User: The target is the HTH-type transcriptional regulator ImmR from Bacteroidota.

Target sequence: METQALKELGRIIREKREEKGLTQIEVADKAELDRNYIGMVERGERNPSYLSLIKIAKGLNITVDQLIKP

Starting nanobody, numbered sequentially along the chain: QVQLVESGGGSVQAGGSLRLSCAASGTISEFNTVGWFRQAPGKEREGVAALFVEVGLTYYADSVKGRFTVSLDNAKNTVYLQMNSLKPEDTALYYCAAQKPLSLWIFRPENYTYWGQGTQVTVSA

Structure prediction before any mutation:
């Protein structure tokens, strides 16, 4: 249950990153996060806080609202 | 464990207002999201409103946007749903729910772990 939710979150972030043509390292650098963090989140190995999600969105050059799925 | 208890339901005439409360037995700030859902007879449970607890961001279903407002009182460990300009189609059993692992699908019931028992809202024509 929790692992599935984290993998789904990671899949959404990976999809957006690839759509933008960015590497995990480029996103991490722009987000000012550890260079391994994006990869861990994308693989479902981390449960980011909402504040960390804002940083990831900054790294993707989008607003967090563009990640939210109604 | 964590328990959610809704209150404030009742009967009103169309155009009226009600305020629902969702009281948590644990610390509500431990959740990423609190959501309000509703289920009318013969229909699927649908998302109504959601609150990202940490930052206070809110989201609404199109059918209630501009009429409903969700808010948080951290001191009372309670989330509210203010429902204005109520319509007969708002008649439903209303649930609050909480999700702990962050999910970007804010209106999927299966992503919410904790649920209240529901409070009935009935709006007469």
């Amino acid at each position: 249950m929790e692992t599935q939710a984290l993998k789904e979150l990671g899949r959404i972030i990976r999809e957006k990153r690839e759509e933008k043509g960015l590497t995990q390292i480029e996103v991490a650098d722009k987000a000012e996060l550890d260079r391994n963090y994006i990869g861990m989140v994308e693989r479902g190995e981390r449960n980011p806080s909402y504040l960390s999600l804002i940083k990831i969105a900054k790294g993707l050059n989008i607003t967090v609202d563009q990640l939210i799925k109604p | 464990q964590v328990q959610l208890v809704e209150s404030g339901g009742g009967s009103v005439q169309a155009g009226g207002s009600l305020r629902l409360s969702c009281a948590a037995s644990g610390t509500i700030s431990e959740f990423n999201t609190v959501g309000w859902f509703r289920q009318a007879p013969g229909k699927e449970r649908e998302g109504v409103a959601a609150l990202f607890v940490e930052v206070g961001l809110t989201y609404y279903a199109d059918s209630v946007k501009g009429r409903f407002t969700v808010s948080l009182d951290n001191a009372k460990n309670t989330v509210y749903l203010q429902m204005n300009s109520l319509k007969p189609e708002d008649t439903a059993l209303y649930y609050c729910a909480a999700q702990k692992p962050l999910s970007l699908w804010i209106f999927r019931p299966e992503n919410y772990t904790y649920w209240g028992q529901g409070t009935q809202v009935t709006v007469s024509a």

Expert: Every structure and binding outcome here is computed, and none is measured.

User: What happens in the first trial, Y59S in CDR2?

Expert: Predicted binding is weaker, so the starting design remains the incumbent. The binder's Tyr59 hydrogen-bonds to the target's Asp65 and rests against Ile68. Serine keeps a hydroxyl but is probably too short to do either, though the variant cannot be placed reliably enough to tell.

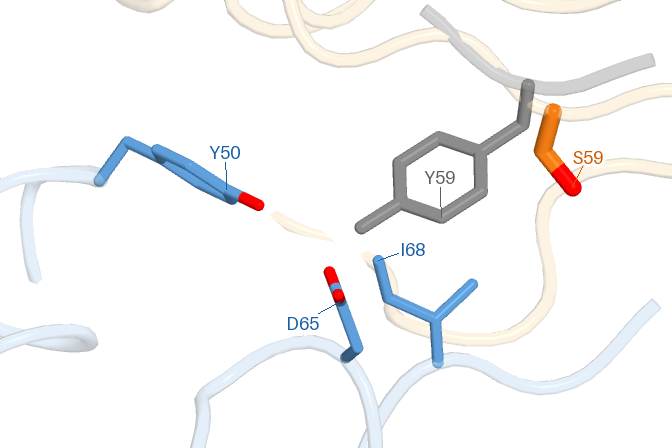
Y59S is shown with the old side chain in gray, the new one in orange, and target Tyr50, Asp65 and Ile68 in blue. Each close-up shows one of several predicted models, with close polar atoms joined by dashes; the description keeps to bonds found in a majority of the models.

User: What about P101V with L102M, in CDR3?

Expert: The pair comes out ahead in the prediction and becomes the incumbent. Val101 keeps proline's contact with target Glu2 and adds Leu6. Met102 retains leucine's contacts with target Leu9 and Leu53 and its backbone hydrogen bond to Asn47, while also reaching Pro48, Ser49 and Tyr50. The binder's Lys100 gains a backbone bond to Asn47 too. Flexible methionine may follow this surface better, but the credit cannot be divided between the mutations.

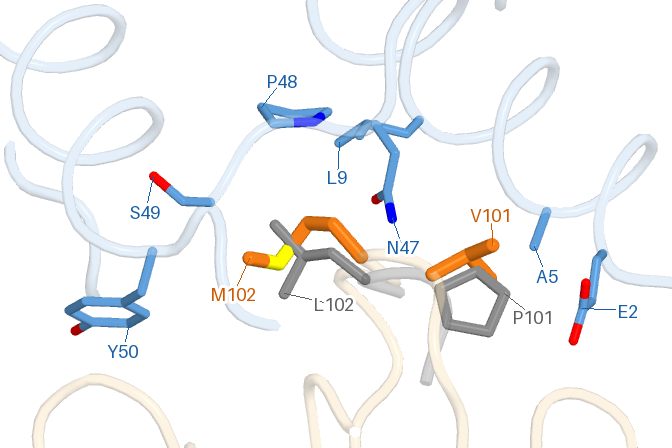
L102M and P101V appear with target Glu2, Leu9 and Asn47 through Tyr50.

User: How does W105R fare?

Expert: The modelled interaction gets stronger, and Arg105 is carried forward. Tryptophan hydrogen-bonds to target Glu8 and lies against Lys69, whereas arginine forms a salt bridge with Glu8. That charge pairing plausibly outweighs losing the Lys69 contact and the backbone bond between binder Ile106 and Lys69.

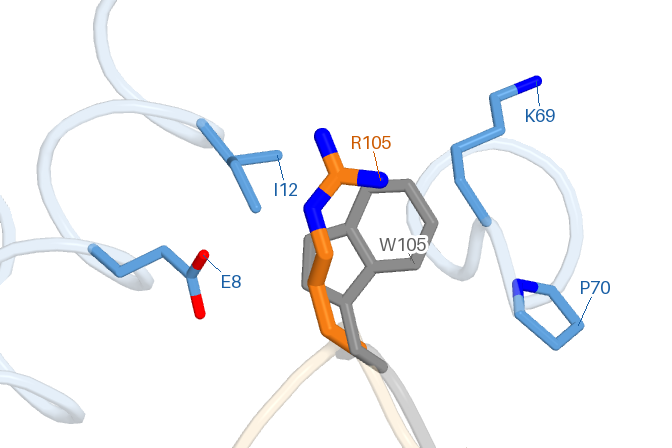
W105R is drawn with target Glu8, Ile12 and Lys69.

User: And R105Y at the same position?

Expert: Predicted binding is about the same, so arginine stays. Tyrosine gives up the salt bridge but lays its ring against target Glu8, Ile12 and Lys69, while binder Leu104 loses touch with Ile68. Broader packing seems to make up for the missing charge.

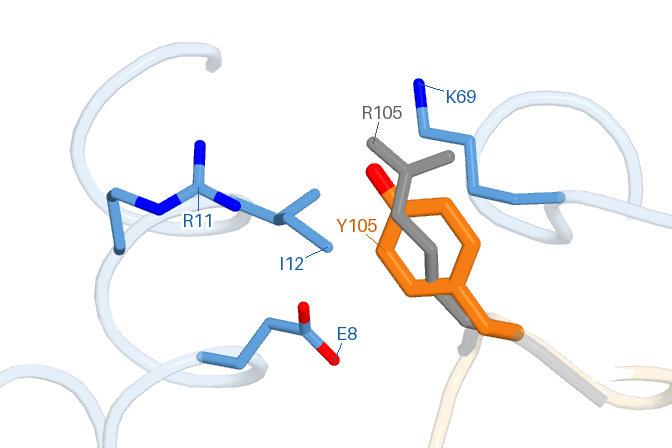
R105Y appears with target Glu8, Arg11, Ile12 and Lys69.

User: What do V55I, M102I, R105G and I106V do together?

Expert: This variant is expected to be a much weaker binder and is dropped. In the incumbent, Val55 touches target Tyr50 and Leu51, and Ile106 touches Ile68 and Pro70. The mutations alter both, remove the Arg105 salt bridge and shorten residue 102. No dependable complex emerges, and no single mutation can be blamed.

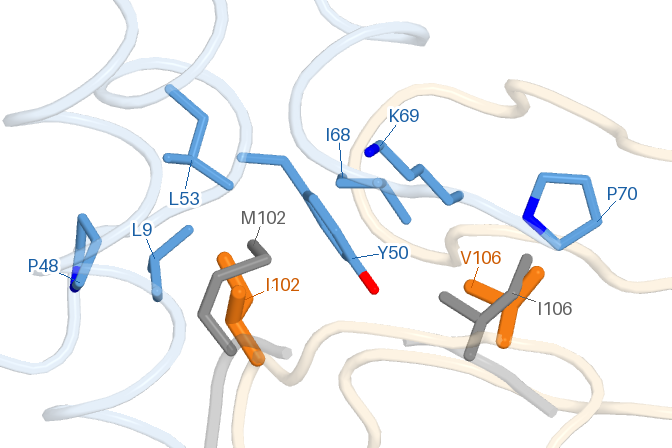
M102I and I106V are shown with target Leu9, Tyr50, Leu53, Ile68 and Pro70.

User: What about T113Y, late in CDR3?

Expert: The modelled interaction is essentially unchanged, and Thr113 stays. Threonine only grazes target Glu2, while tyrosine lies against Met1 and Glu2 and hydrogen-bonds to the Met1 backbone. Chain ends are often mobile, which may be why these contacts add so little.

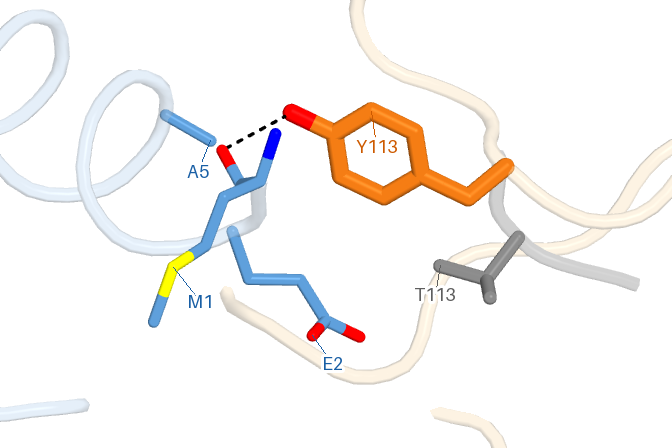
T113Y is drawn with target Met1, Glu2 and Ala5.

User: How do F52L, L104D and N111S fare?

Expert: They come out far behind in the prediction, leaving the incumbent in place. The variant has no trustworthy pose, so any explanation is inference. Leu104 sits among target Leu9, Ile12, Leu67 and Ile68, where burying aspartate's charge should be costly. The binder also loses the Phe52 ring against target Tyr50 and Ile68, while Asn111 has little contact to lose.

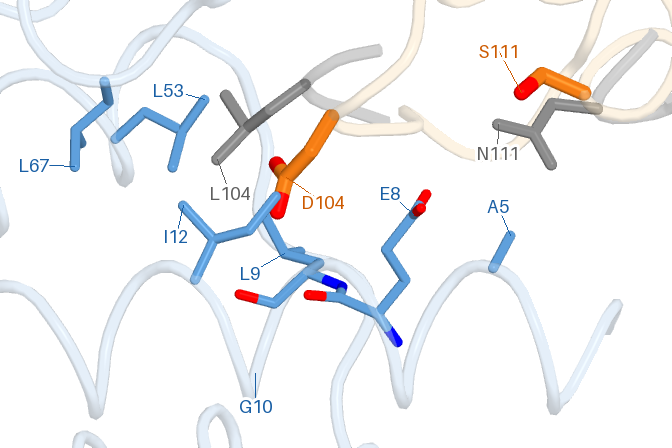
L104D and N111S are laid onto the earlier design's pose, with target Ala5, Glu8, Leu9, Ile12 and Leu67.

User: And Y59A, L104F, R105K and R108I?

Expert: Predicted binding is far weaker, and none is kept. The binder gives up tyrosine's hydrogen bond to target Asp65 and both arginines that pair with Glu8, although Lys105 is still positive. Phenylalanine may also crowd the hydrophobic patch around residue 104. The pose is too uncertain to separate these effects.

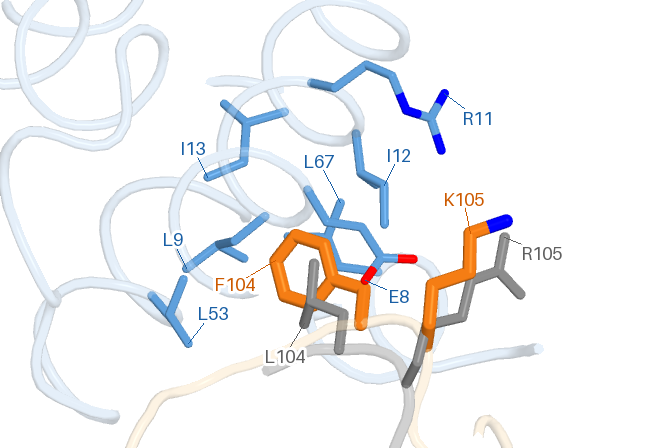
L104F and R105K appear with target Glu8, Leu9, Ile12, Leu53 and Leu67.

User: What does L104A do alone?

Expert: It is superior by the score and becomes the incumbent. Alanine keeps the contact with target Leu9 and the backbone bond to Lys69, but gives up Ile12, Leu67 and Ile68. Binder Met102 now reaches Ile68, and Ile106 regains its backbone bond to Lys69, though Tyr59 leaves Ile68 and Arg105 loses its salt bridge. A smaller residue may let the loop settle better, but the contacts alone do not explain the gain.

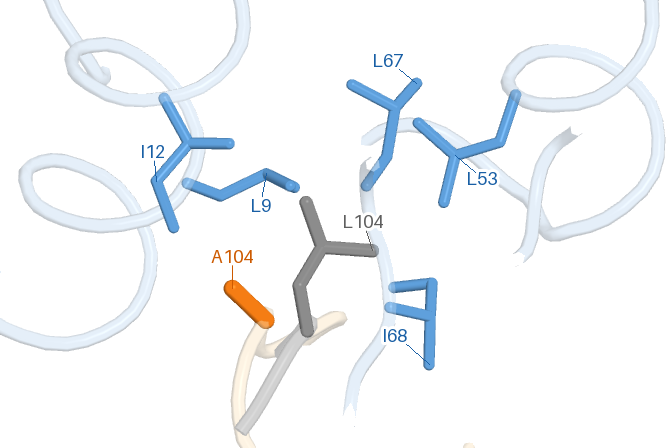
L104A is shown with target Leu9, Ile12, Leu53, Leu67 and Ile68.

User: What about V101P, M102V, A104L and R105W?

Expert: The modelled interaction gets much weaker, with no reliable pose, and the incumbent stands. Pro101, Leu104 and Trp105 all restore starting residues, so suspicion falls on Val102. It is probably too short to span the target from Leu9 to Tyr50 as methionine does, though this trial does not isolate it.

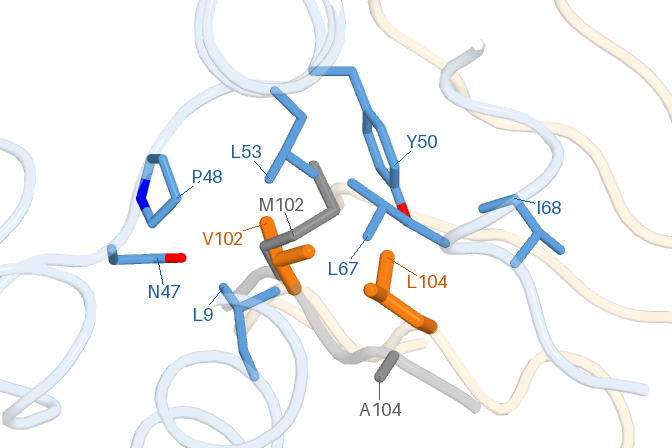
M102V and A104L are drawn with target Leu9, Pro48, Tyr50, Leu53 and Leu67.

User: And V101P with M102I?

Expert: This pair is far inferior by the score and is discarded. Its placement is uncertain, but it replaces the valine touching target Glu2, Leu6 and Asn47 along with the far-reaching methionine. Isoleucine, like valine, branches next to the backbone, which may fit poorly at 102. Every variant with either there is predicted to bind much more weakly, although all carry other mutations.

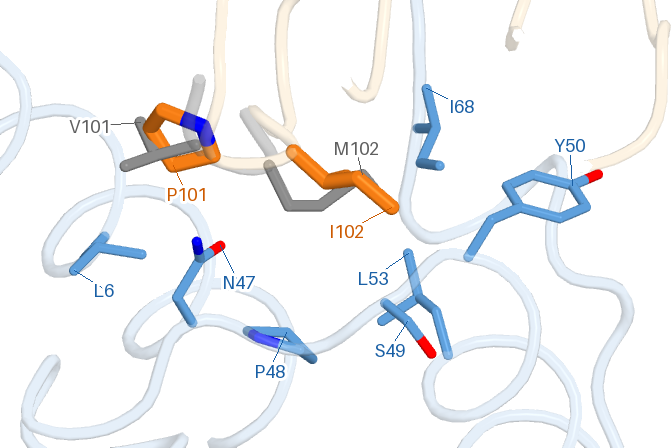
M102I and V101P appear with target Leu6, Asn47, Pro48, Tyr50 and Leu53.

User: How do N32I, L57A, K100R and T113S turn out?

Expert: Predicted binding is stronger, and all four enter the incumbent. Ile32 in CDR1 now brushes target Asn47 and Pro48, Ala57 still touches Tyr50, Arg100 keeps the backbone bond to Asn47, and Ser113 makes no lasting contact. Binder Tyr59 settles against Asp65 and Ile68, and Arg105 against Glu8. Meanwhile Val101 leaves Asn47, Met102 leaves Ile68, and Ile106 loses its bond to Lys69. These mixed shifts point to no clear cause.

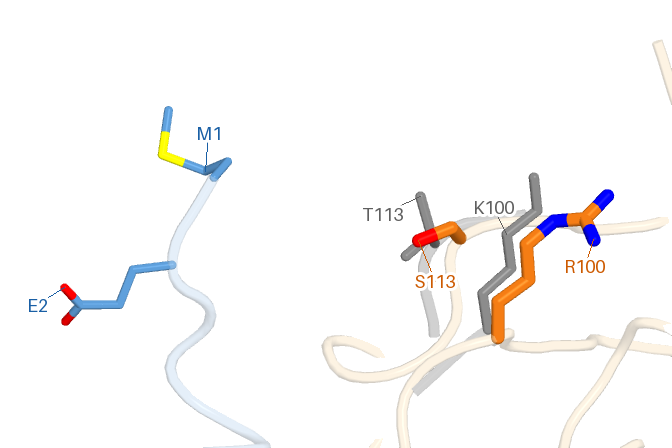
K100R and T113S are shown with target Met1 and Glu2.

User: What happens with A104G?

Expert: It comes out behind in the prediction, so alanine stays. The backbone bond to target Lys69 survives, Ile106 regains its own, and binder Asn111 picks up Ala5 and Glu8. However, Arg105 loses the salt bridge it makes with Glu8 in this incumbent, and Ile106 leaves Pro70. Glycine may make the loop too flexible.

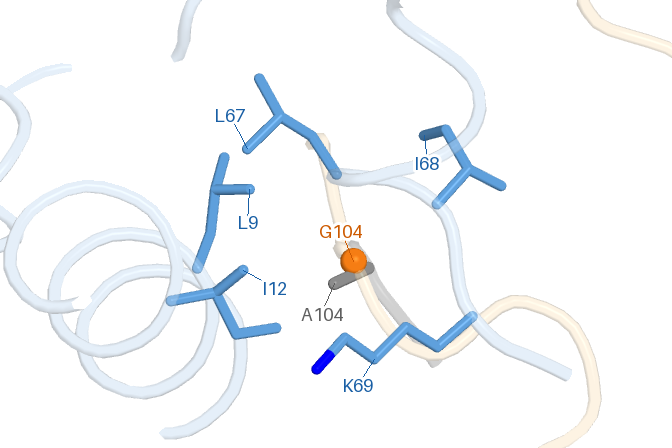
A104G is drawn with target Leu9, Ile12, Leu67, Ile68 and Lys69.

User: And V101F with A104R?

Expert: The pair is expected to be a weaker binder and is set aside. Phe101 trades target Leu6 for Glu2 and Asn47. Arg104 touches Glu8, Leu9, Ile12 and Lys69 and hydrogen-bonds to the Gln66 and Leu67 backbones, while binder Arg105 leaves Lys69. The cost of partly burying a charge may exceed the value of those contacts, or phenylalanine may be responsible.

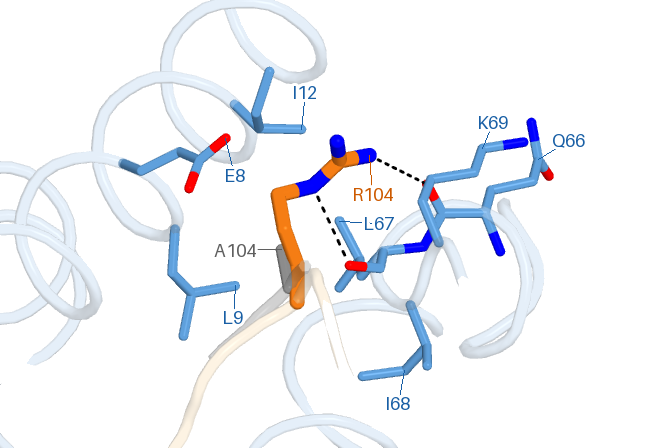
A104R appears with target Glu8, Leu9, Ile12 and Gln66 through Lys69.

User: What does F52L do on its own?

Expert: The modelled interaction gets weaker, and Phe52 is retained. Its ring spans target Tyr50 and Ile68, whereas leucine reaches only Tyr50. Binder Glu54 also loses its hydrogen bond to the Leu51 backbone, and Ala57 and Tyr59 lose their links to Tyr50. Despite new contacts with Pro70, Asn47 and Lys69, this suggests the ring helps seat CDR2.

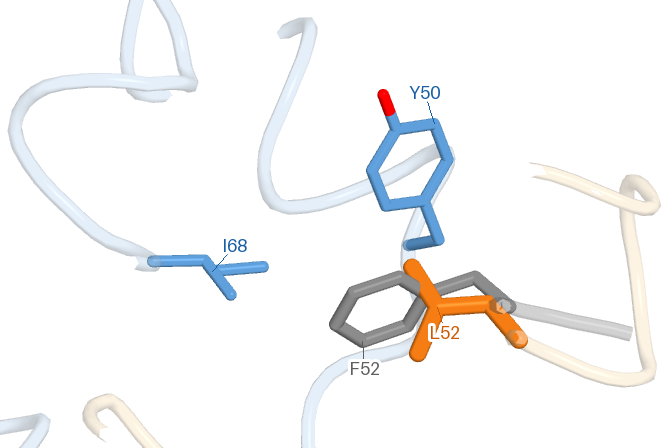
F52L is shown with target Tyr50 and Ile68.

User: How about I32N with E54Y?

Expert: Predicted binding is much weaker, so the incumbent holds. Glu54 hydrogen-bonds to the backbones of target Tyr50 and Leu51, probably capping the start of that helix, where a negative charge is favorable. Neither Tyr54 nor Asn32 keeps a stable contact, and binder Tyr59 and Val101 add only packing against Tyr50 and Asn47. Since earlier incumbents carry Asn32, losing glutamate is the likelier cause.

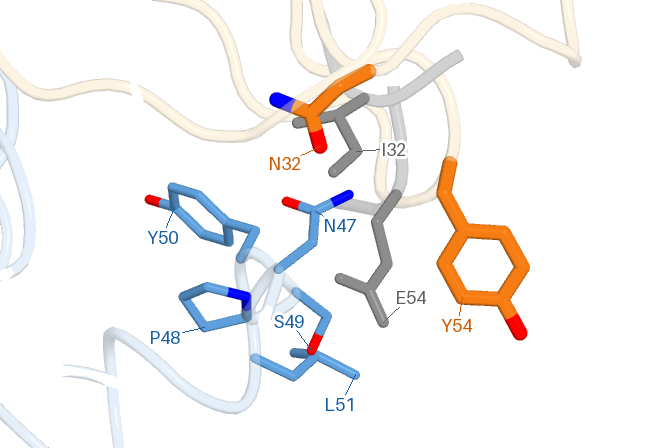
E54Y and I32N are drawn with target Asn47 through Leu51.

User: What of V55I, Y59V, A104K and R105E?

Expert: They fall far behind in the prediction and are not kept. The complex cannot be modelled with confidence, but Val59 lacks tyrosine's hydroxyl for bonding to target Tyr50 and Asp65, Lys104 brings charge to a hydrophobic patch, and Glu105 could repel Glu8. Ile55 also adds bulk beside Tyr50 and Leu51. Any of these could contribute.

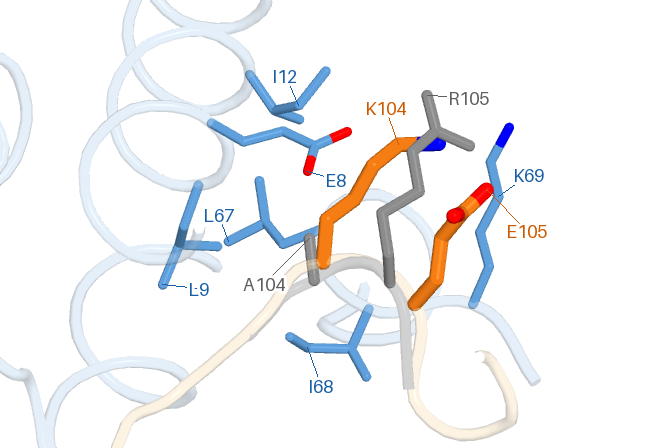
A104K and R105E appear with target Glu8, Leu9, Ile12 and Lys69.

User: And T33I, S103A and R105Y?

Expert: This combination is superior by the score and becomes the incumbent. Binder residue 33 stays clear of the target, and residue 103 still only skims Ala5 and Ile68. Tyr105 exchanges the Glu8 salt bridge for added contact with Ile12, and Ile106 recovers its backbone bond to Lys69. R105Y alone makes no predicted difference in an earlier incumbent, so the gain may involve the other mutations or the changed loop.

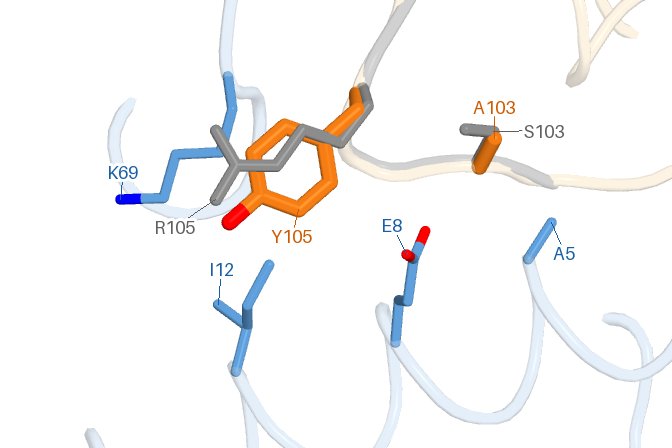
R105Y and S103A are shown with target Ala5, Glu8, Ile12 and Lys69.

User: Which design is best overall?

Expert: The latest incumbent, which has a confidently modelled interface and is expected to be a far stronger binder than the start.

Final sequence: QVQLVESGGGSVQAGGSLRLSCAASGTISEFIIVGWFRQAPGKEREGVAALFVEVGATYYADSVKGRFTVSLDNAKNTVYLQMNSLKPEDTALYYCAAQRVMAAYIFRPENYSYWGQGTQVTVSA

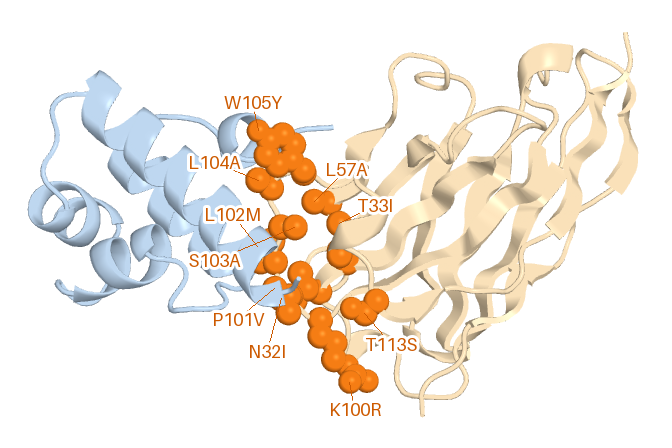
The whole final complex shows the target in pale blue, the binder in pale orange, and side chains that differ from the start as orange spheres.

User: What does this target want from a binder?

Expert: In CDR2, the predictions favor Phe52 across target Tyr50 and Ile68, Glu54 bonding to the Tyr50 and Leu51 backbones, Val55 beside them, and Tyr59 reaching Asp65.

In CDR3, they favor valine at 101 together with long, flexible methionine at 102, and small alanine at 104. Position 105 suits arginine for a salt bridge to target Glu8, or tyrosine for broader packing. Binder Ile106 and Phe107 cover Pro70, Arg108 pairs with Glu8, and the loop's backbone bonds to Asn47 and Lys69.

The predictions argue against shrinking binder residues 52 or 59 and against glycine at 104. Less firmly, since these mutations come in groups, they disfavor losing Glu54, valine or isoleucine at 102, charge or bulk at 104, and an acid facing target Glu8. Extra contacts alone, such as those at the target's N-terminus, do not ensure stronger predicted binding.